Shaping a minibinder against a Paenibacillus ferredoxin

The surface this binder covers on a ferredoxin from Paenibacillus is made of two loops and the helix ends beside them. One loop presents a histidine, an alanine and a tyrosine in a row, and negatively charged glutamates are scattered around it. The binder, a 74-residue helical protein, meets this patch with its first and third helices.

The target sequence is: MTTEQMMTCIRECLECMKKCNQCYDACLQEEEVNPMTACIRLTRDCADVCVLAAQFMTRNSEHMKEACVLCADICTRCVEECRNHAYEHCQACAAACEACAKKCRAIAAA

The starting binder is: NEIIKRIIQRILKRIARILDRLRWRAQQRLRAVERRHGHRGRHTPEGRRLQRIIARLSALARALAPVMRAVKNA

Here is the predicted structure of the unmutated complex.
Amino acid sequence: MTTEQMMTCIRECLECMKKCNQCYDACLQEEEVNPMTACIRLTRDCADVCVLAAQFMTRNSEHMKEACVLCADICTRCVEECRNHAYEHCQACAAACEACAKKCRAIAAA
Amino acid sequence: NEIIKRIIQRILKRIARILDRLRWRAQQRLRAVERRHGHRGRHTPEGRRLQRIIARLSALARALAPVMRAVKNA
Repeated sequence: MTTEQMMTCIRECLECMKKCNQCYDACLQEEEVNPMTACIRLTRDCADVCVLAAQFMTRNSEHMKEACVLCADICTRCVEECRNHAYEHCQACAAACEACAKKCRAIAAA
Repeated sequence: NEIIKRIIQRILKRIARILDRLRWRAQQRLRAVERRHGHRGRHTPEGRRLQRIIARLSALARALAPVMRAVKNA
């Protein structure tokens, strides 16, 4: 894998972490929280694993491919949940998670 | 004008909340079916009906999202 490929994945993970945290906060501010519970749980986990993956890639950790596999899996679940909510914060989060998952899979397969 | 835009945004957001509530209620009912029948519950007539309802509500939310974005950006 190339340095540019890894740097791109890092940037996507950090963008995904930002969108997931923004979506997490916005979901908690909704008038009805119960319908947002799955989104809340997934965006929290997704933000955490995106940071982990970015840190491992930045340090060239021997475990970065495993972190990217987990990140891609959690991001995919986050996409499946968030795309089914019309709110812009859910849609933005789903788009960021989809892009991140693609990049993480590429790193894991390299 | 801004007043009309805000009224439309409020209406669209209320529709989004209704879709989310209905989807969540159907999901709760599907979980109850699964508790009674295990994963085979998804293949019962009730389980299949609930899955269709959830899928339709999800599709409506996905269709609503670009409309909400277009109004916000207008």

Each step makes one or more substitutions in the template, meaning the best design so far, and is compared with it. All structures and effects described here come from computer prediction, not measurement.

Step 1 changes D to S at position 20, in the binder's first helix, where the aspartate rests against target H85 and hydrogen bonds to it. The modelled interaction gets much weaker, and the binder has no reliable placement. In this template, serine may be too little to replace the larger, charged aspartate.

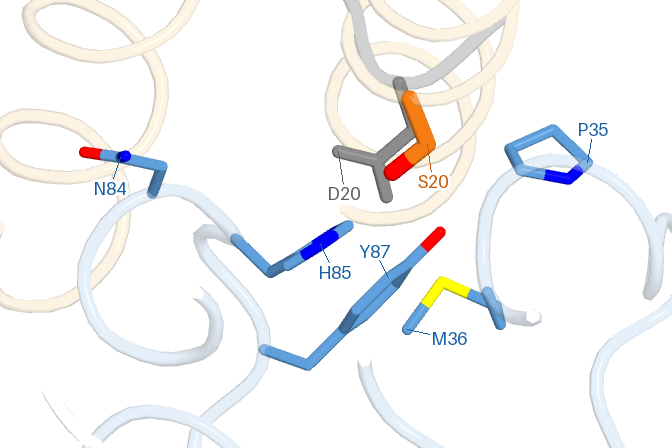
D to S at position 20, overlaid on the template's pose near target H85 and Y87, with the old side chain gray, the new one orange and target residues blue. Each close-up shows one of several predicted models, with close polar atoms joined by dashes; the description keeps to bonds found in a majority of the models.

Step 2 tries A to Q at position 61, in the third helix, where the alanine touches target H85. The result is a much weaker modelled interaction with an uncertain pose. Alanine lets a helix sit close to its partner, and glutamine probably needs more room.

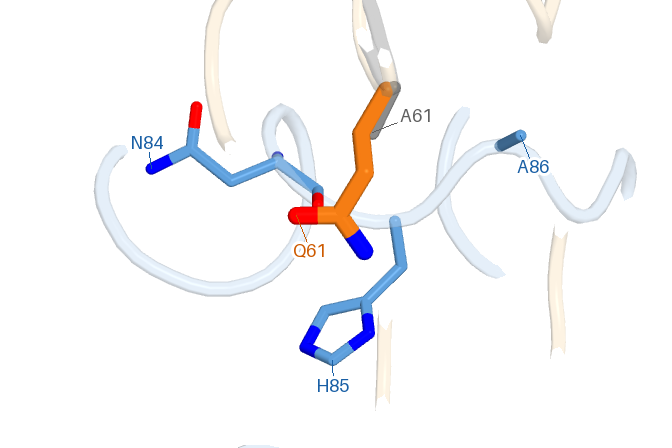
A to Q at position 61, overlaid on the template's pose beside target N84, H85 and A86.

Step 3 returns to the aspartate that bonds to target H85, with D to W at position 20. The modelled interaction weakens sharply. No dependable arrangement emerges, perhaps because the large ring cannot fit into this close polar contact.

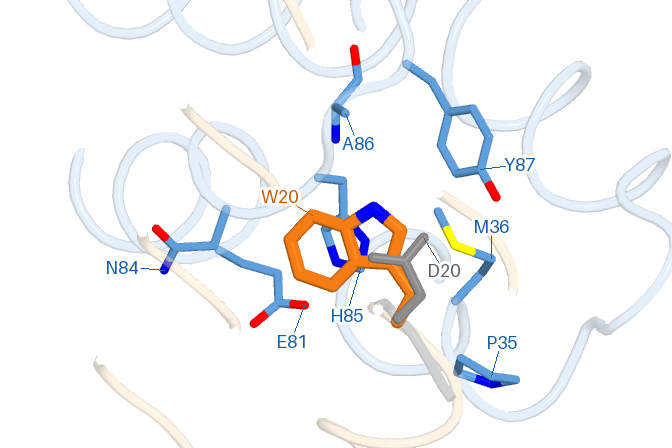
D to W at position 20, overlaid on the template's pose near target P35, M36 and H85.

Step 4 makes P to Q at position 66, a third-helix site with no steady target contact. The modelled interaction gets stronger, and this design becomes the template. Q66 has no lasting contact either, but binder K72 now lies against target E88 and takes over the salt bridge from binder R69, while binder R17 reaches target Y87. Proline interrupts a helix's backbone hydrogen bonds, so removing it plausibly improves how this helix presents its side chains.

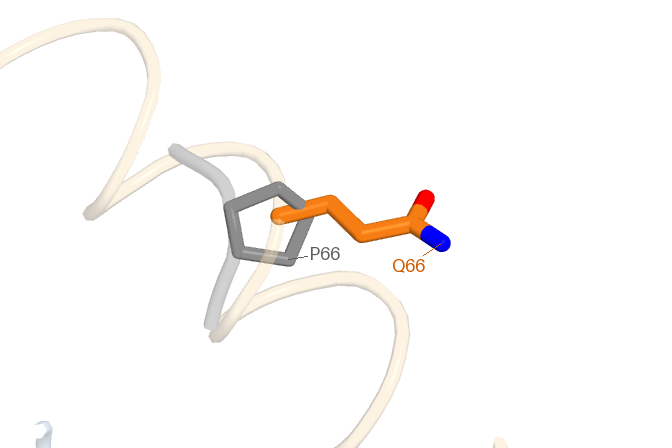
P to Q at position 66, with no target residue near enough to draw.

Step 5 combines S to G at position 58 with A to K at position 61. Both original residues touch target N84 in the current template. The modelled interaction becomes far weaker, with no settled pose. Glycine may loosen the helix and lysine may crowd the target, but their effects cannot be separated.

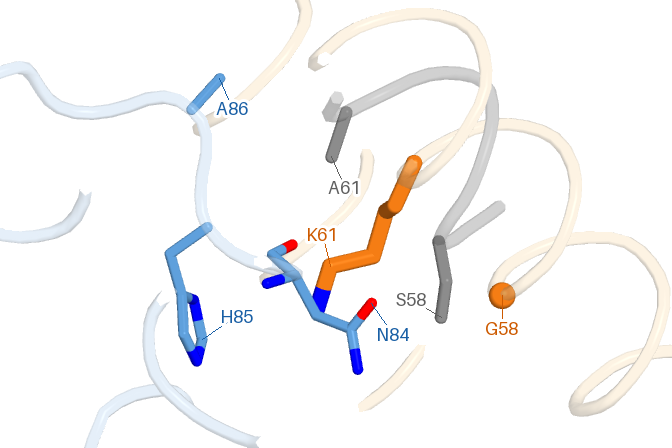
S to G at position 58 and A to K at position 61, with target N84, H85 and A86.

Step 6 pairs D to E at position 20 with A to D at position 61, altering contacts with target H85 and N84 respectively. Together they greatly weaken the modelled interaction and leave the binder's position unclear. A longer reach at 20 or an added charge at 61 could be responsible.

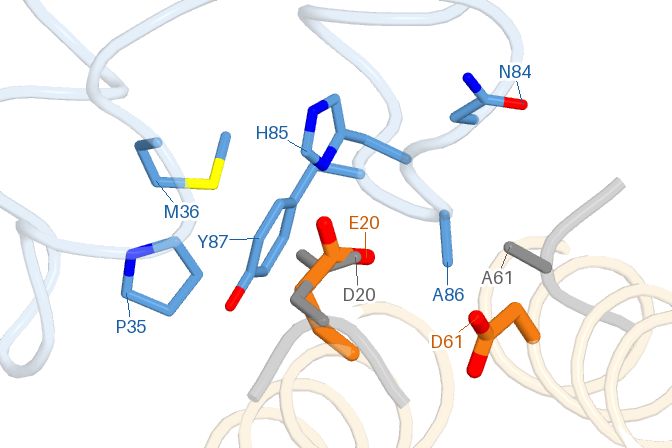
D to E at position 20 and A to D at position 61, near target N84, H85 and Y87.

Step 7 is A to Y at position 61, replacing the methyl group that meets target N84. The modelled interaction is much weaker. The prediction cannot place the binder reliably, which fits the idea that space here is tight.

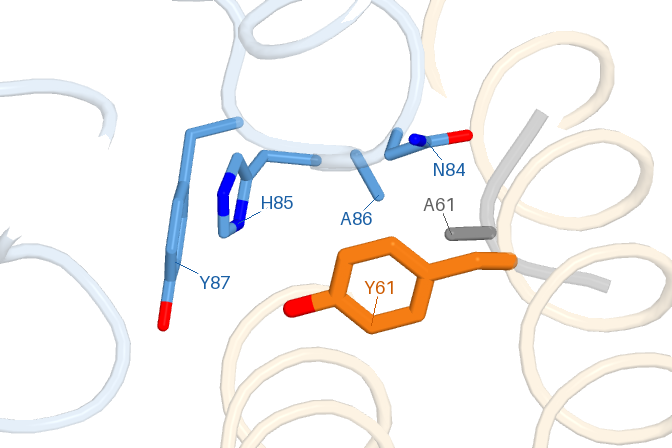
A to Y at position 61, with target N84 through Y87.

Step 8 alters the same contact with target N84 through A to S at position 61. The modelled interaction stays about the same, so the template keeps alanine. Serine still touches N84 and hydrogen bonds to its backbone. Binder R23 also bonds to that backbone but gives up its salt bridge with target E81. Serine seems small enough to fit, and the gains and losses may cancel.

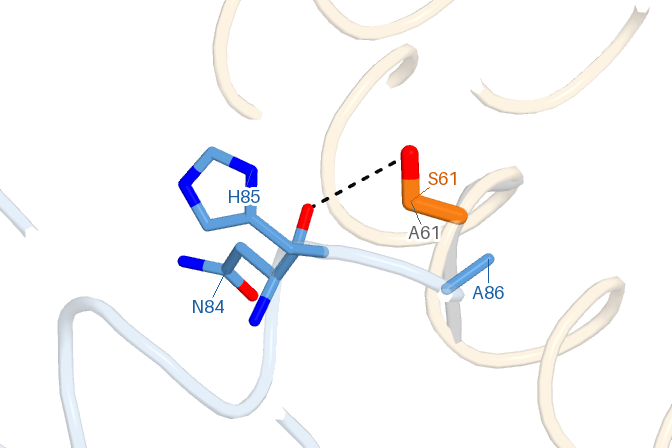
A to S at position 61, with target N84, H85 and A86.

Step 9 makes D to Y at position 20 and A to W at position 65. The aspartate bonds to target H85, while the third-helix alanine sits against target A86 and Q91. A far weaker modelled interaction follows, without a clear pose. Either aromatic ring might hold its helix off the surface.

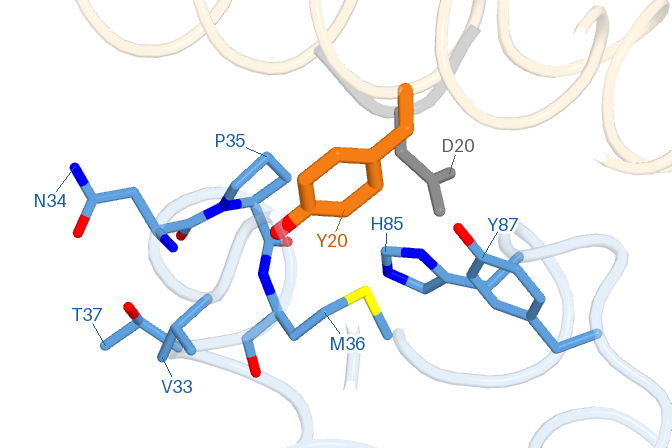
D to Y at position 20, overlaid on the template's pose near target P35, M36 and H85.

Step 10 changes only the alanine facing target A86 and Q91, with A to V at position 65. The modelled interaction gets weaker. Valine keeps both neighbours, but binder K72 loses its packing and salt bridge with target E88. The branched side chain may nudge the helix enough to disturb that pairing.

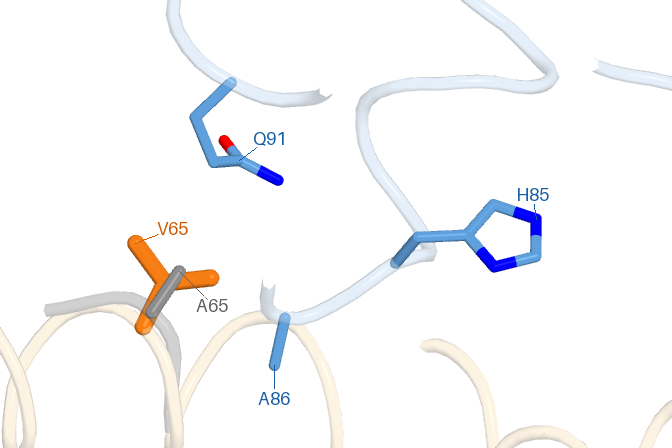
A to V at position 65, with target H85, A86 and Q91.

Step 11 brings A to G at position 16 and R to I at position 23, both in the first helix. The alanine touches target Y87, and the arginine forms a salt bridge with target E81. The modelled interaction weakens greatly, and the pose becomes uncertain. Losing the methyl group, the positive charge or both could explain it.

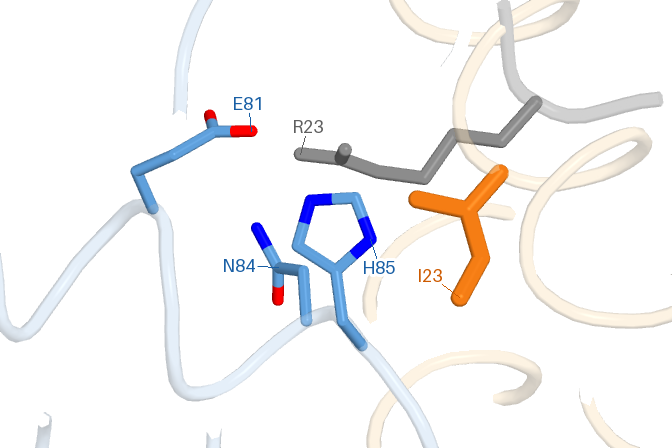
R to I at position 23, with target E81, N84 and H85.

Step 12 tests W to Q at position 24. This first-helix tryptophan lies against target N34 and P35 and hydrogen bonds to the N34 backbone. The modelled interaction comes out much weaker, with no trustworthy placement. Glutamine can donate a hydrogen bond too, so the broad ring is probably what is missed.

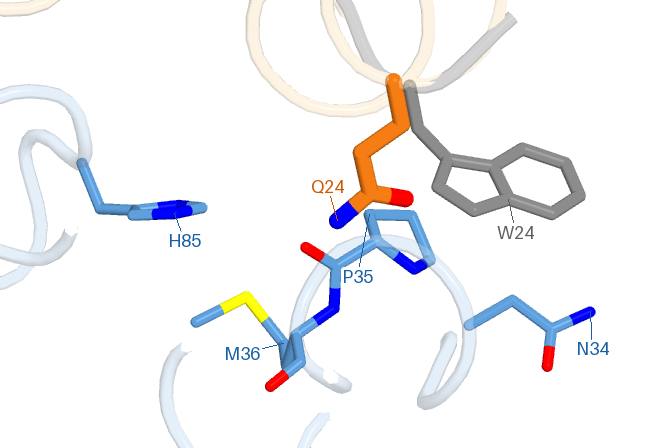
W to Q at position 24, overlaid on the template's pose near target N34, P35 and M36.

Step 13 joins R to Y at position 23 with L to W at position 64. The arginine pairs with target E81, and the third-helix leucine touches target A86. The modelled interaction gets far weaker, and no clear pose remains. Lost charge and added bulk are both plausible causes.

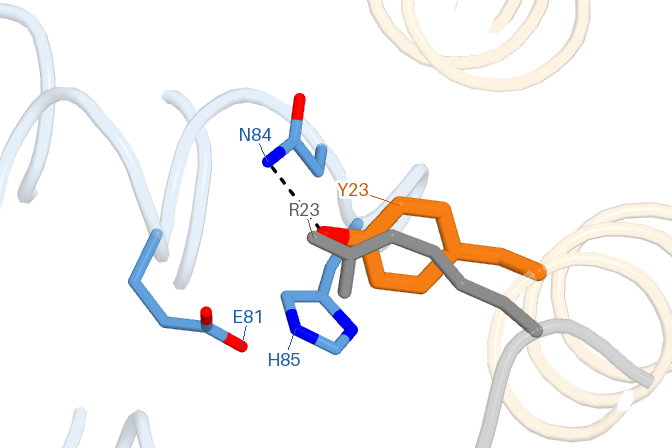
R to Y at position 23, with target E81, N84 and H85.

Step 14 makes M to E at position 68, another third-helix contact with target A86. This weakens the modelled interaction severely and leaves the arrangement unresolved. Glutamate is likely a poor partner for a nonpolar alanine, especially with target E88 nearby.

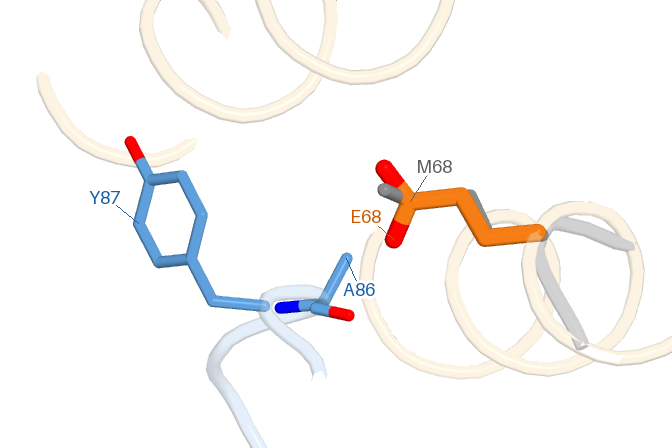
M to E at position 68, overlaid on the template's pose beside target A86 and Y87.

Step 15 combines D to S at position 20 with Q to K at position 27. The aspartate bonds to target H85, while the glutamine, further along the first helix, has no consistent partner. The modelled interaction strengthens, and both substitutions enter the template. S20 keeps a hydrogen bond to H85, K27 forms a salt bridge with target E81, and binder R23 gains contact with target N84.

The same serine fares badly in step 1. The new salt bridge may compensate for it, but Q66 is also present now and K27 is not tested alone, so the credit cannot be assigned to one residue.

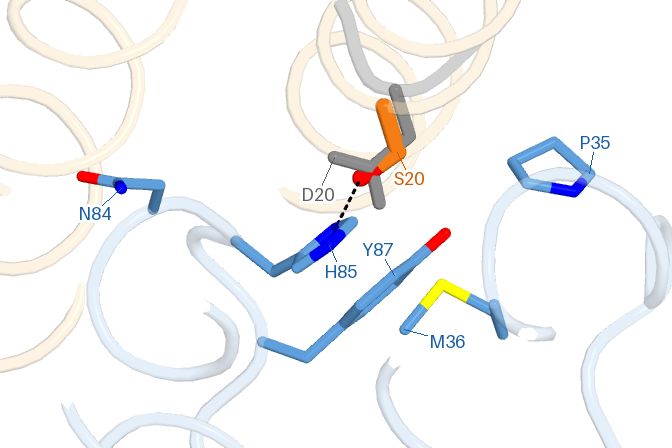
D to S at position 20, with target P35, M36, H85 and Y87.

Step 16 tries R to T at position 17, where the first-helix arginine lies along target E31 and E32 and forms a salt bridge with E31. The modelled interaction gets stronger, and the template takes the threonine. T17 touches E32 and hydrogen bonds to target Y87, while binder K13 gains a salt bridge with target E30. These contacts apparently outweigh the lost charge pair, even beside an acidic loop.

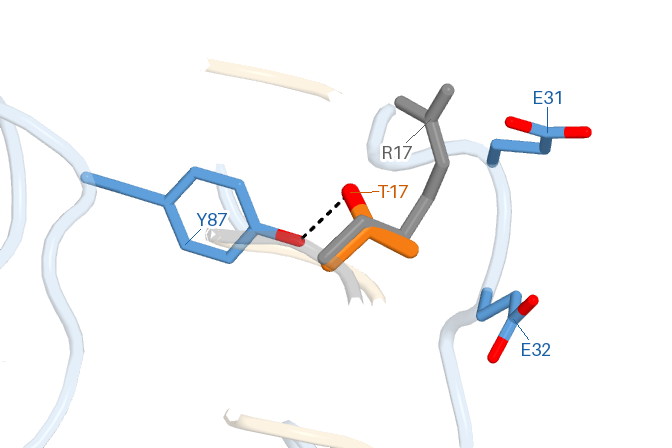
R to T at position 17, with target E31, E32 and Y87.

Step 17 makes W to M at position 24 and A to S at position 61. The tryptophan covers target N34 and P35, and the alanine now touches target N84 and H85. The modelled interaction is far weaker, with the binder's placement in doubt. Since serine is tolerated in step 8, the missing ring is the likelier cause, though the template has changed since then.

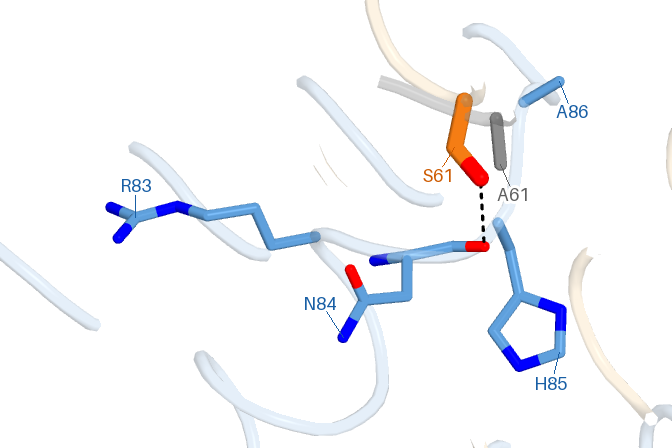
A to S at position 61, with target R83 through A86.

Step 18 pairs A to L at position 61, facing target N84 and H85, with L to M at position 64, facing target A86. The modelled interaction weakens greatly. L61 keeps only N84, and M64 just grazes A86. On the first helix, binder A16 loses target Y87 and binder S20 loses its bond to H85. Extra bulk at 61 may pry the interface open, although the methionine could contribute.

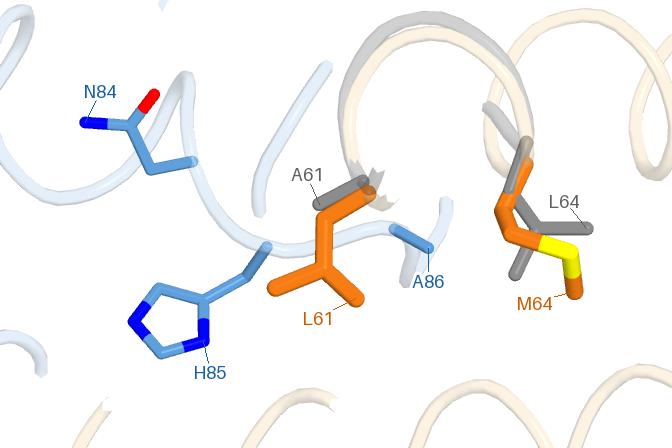
A to L at position 61 and L to M at position 64, with target N84, H85 and A86.

Step 19 is A to E at position 61, again replacing the contact with target N84 and H85. The modelled interaction gets much weaker, and the pose is unreliable. Glutamate probably brings too much size, along with a charge that is costly to bury.

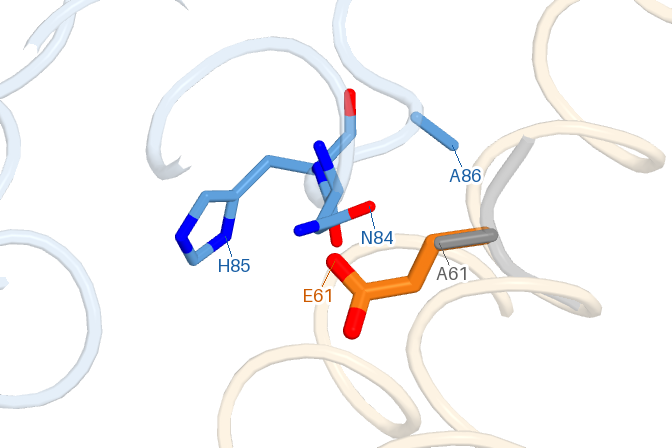
A to E at position 61, overlaid on the template's pose beside target N84, H85 and A86.

The best design is the template from step 16, whose modelled interaction is much stronger than the starting binder's and whose interface is confidently predicted. It carries R to T at position 17, D to S at position 20, Q to K at position 27 and P to Q at position 66.

Its sequence is: NEIIKRIIQRILKRIATILSRLRWRAKQRLRAVERRHGHRGRHTPEGRRLQRIIARLSALARALAQVMRAVKNA

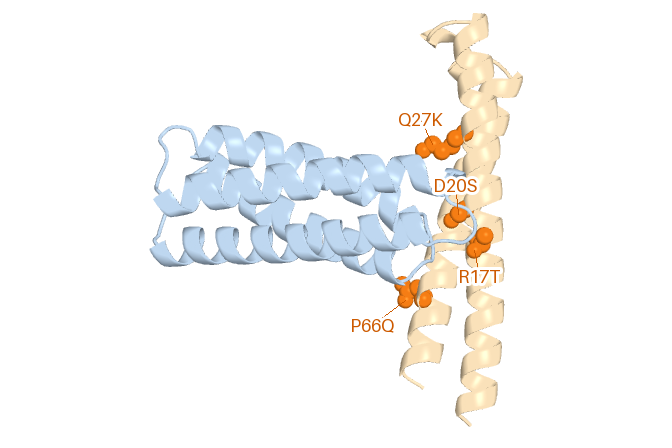
The whole final complex, with the target pale blue, the binder pale orange and side chains that differ from the start as orange spheres.

The predictions favor a binder that fits closely around target N84 through Y87. That means alanine or serine at binder position 61, alanine at 65, and nonpolar side chains like L64 and M68 against target A86. On the first helix, they favor tryptophan at 24 over target N34 and P35, threonine at 17 bonding to target Y87, and a short polar residue at 20 for target H85, with serine succeeding only in designs that also carry K27 and Q66.

Around that centre, the favored design sets positive side chains against glutamates: binder K13 with target E30, R21 with E32, R23 and K27 with E81, and K72 with E88. The predictions argue against aromatic rings at 20, larger side chains at 61 or 65, losing the ring at 24, a negative charge at 68, and proline at 66 within the contacting helix.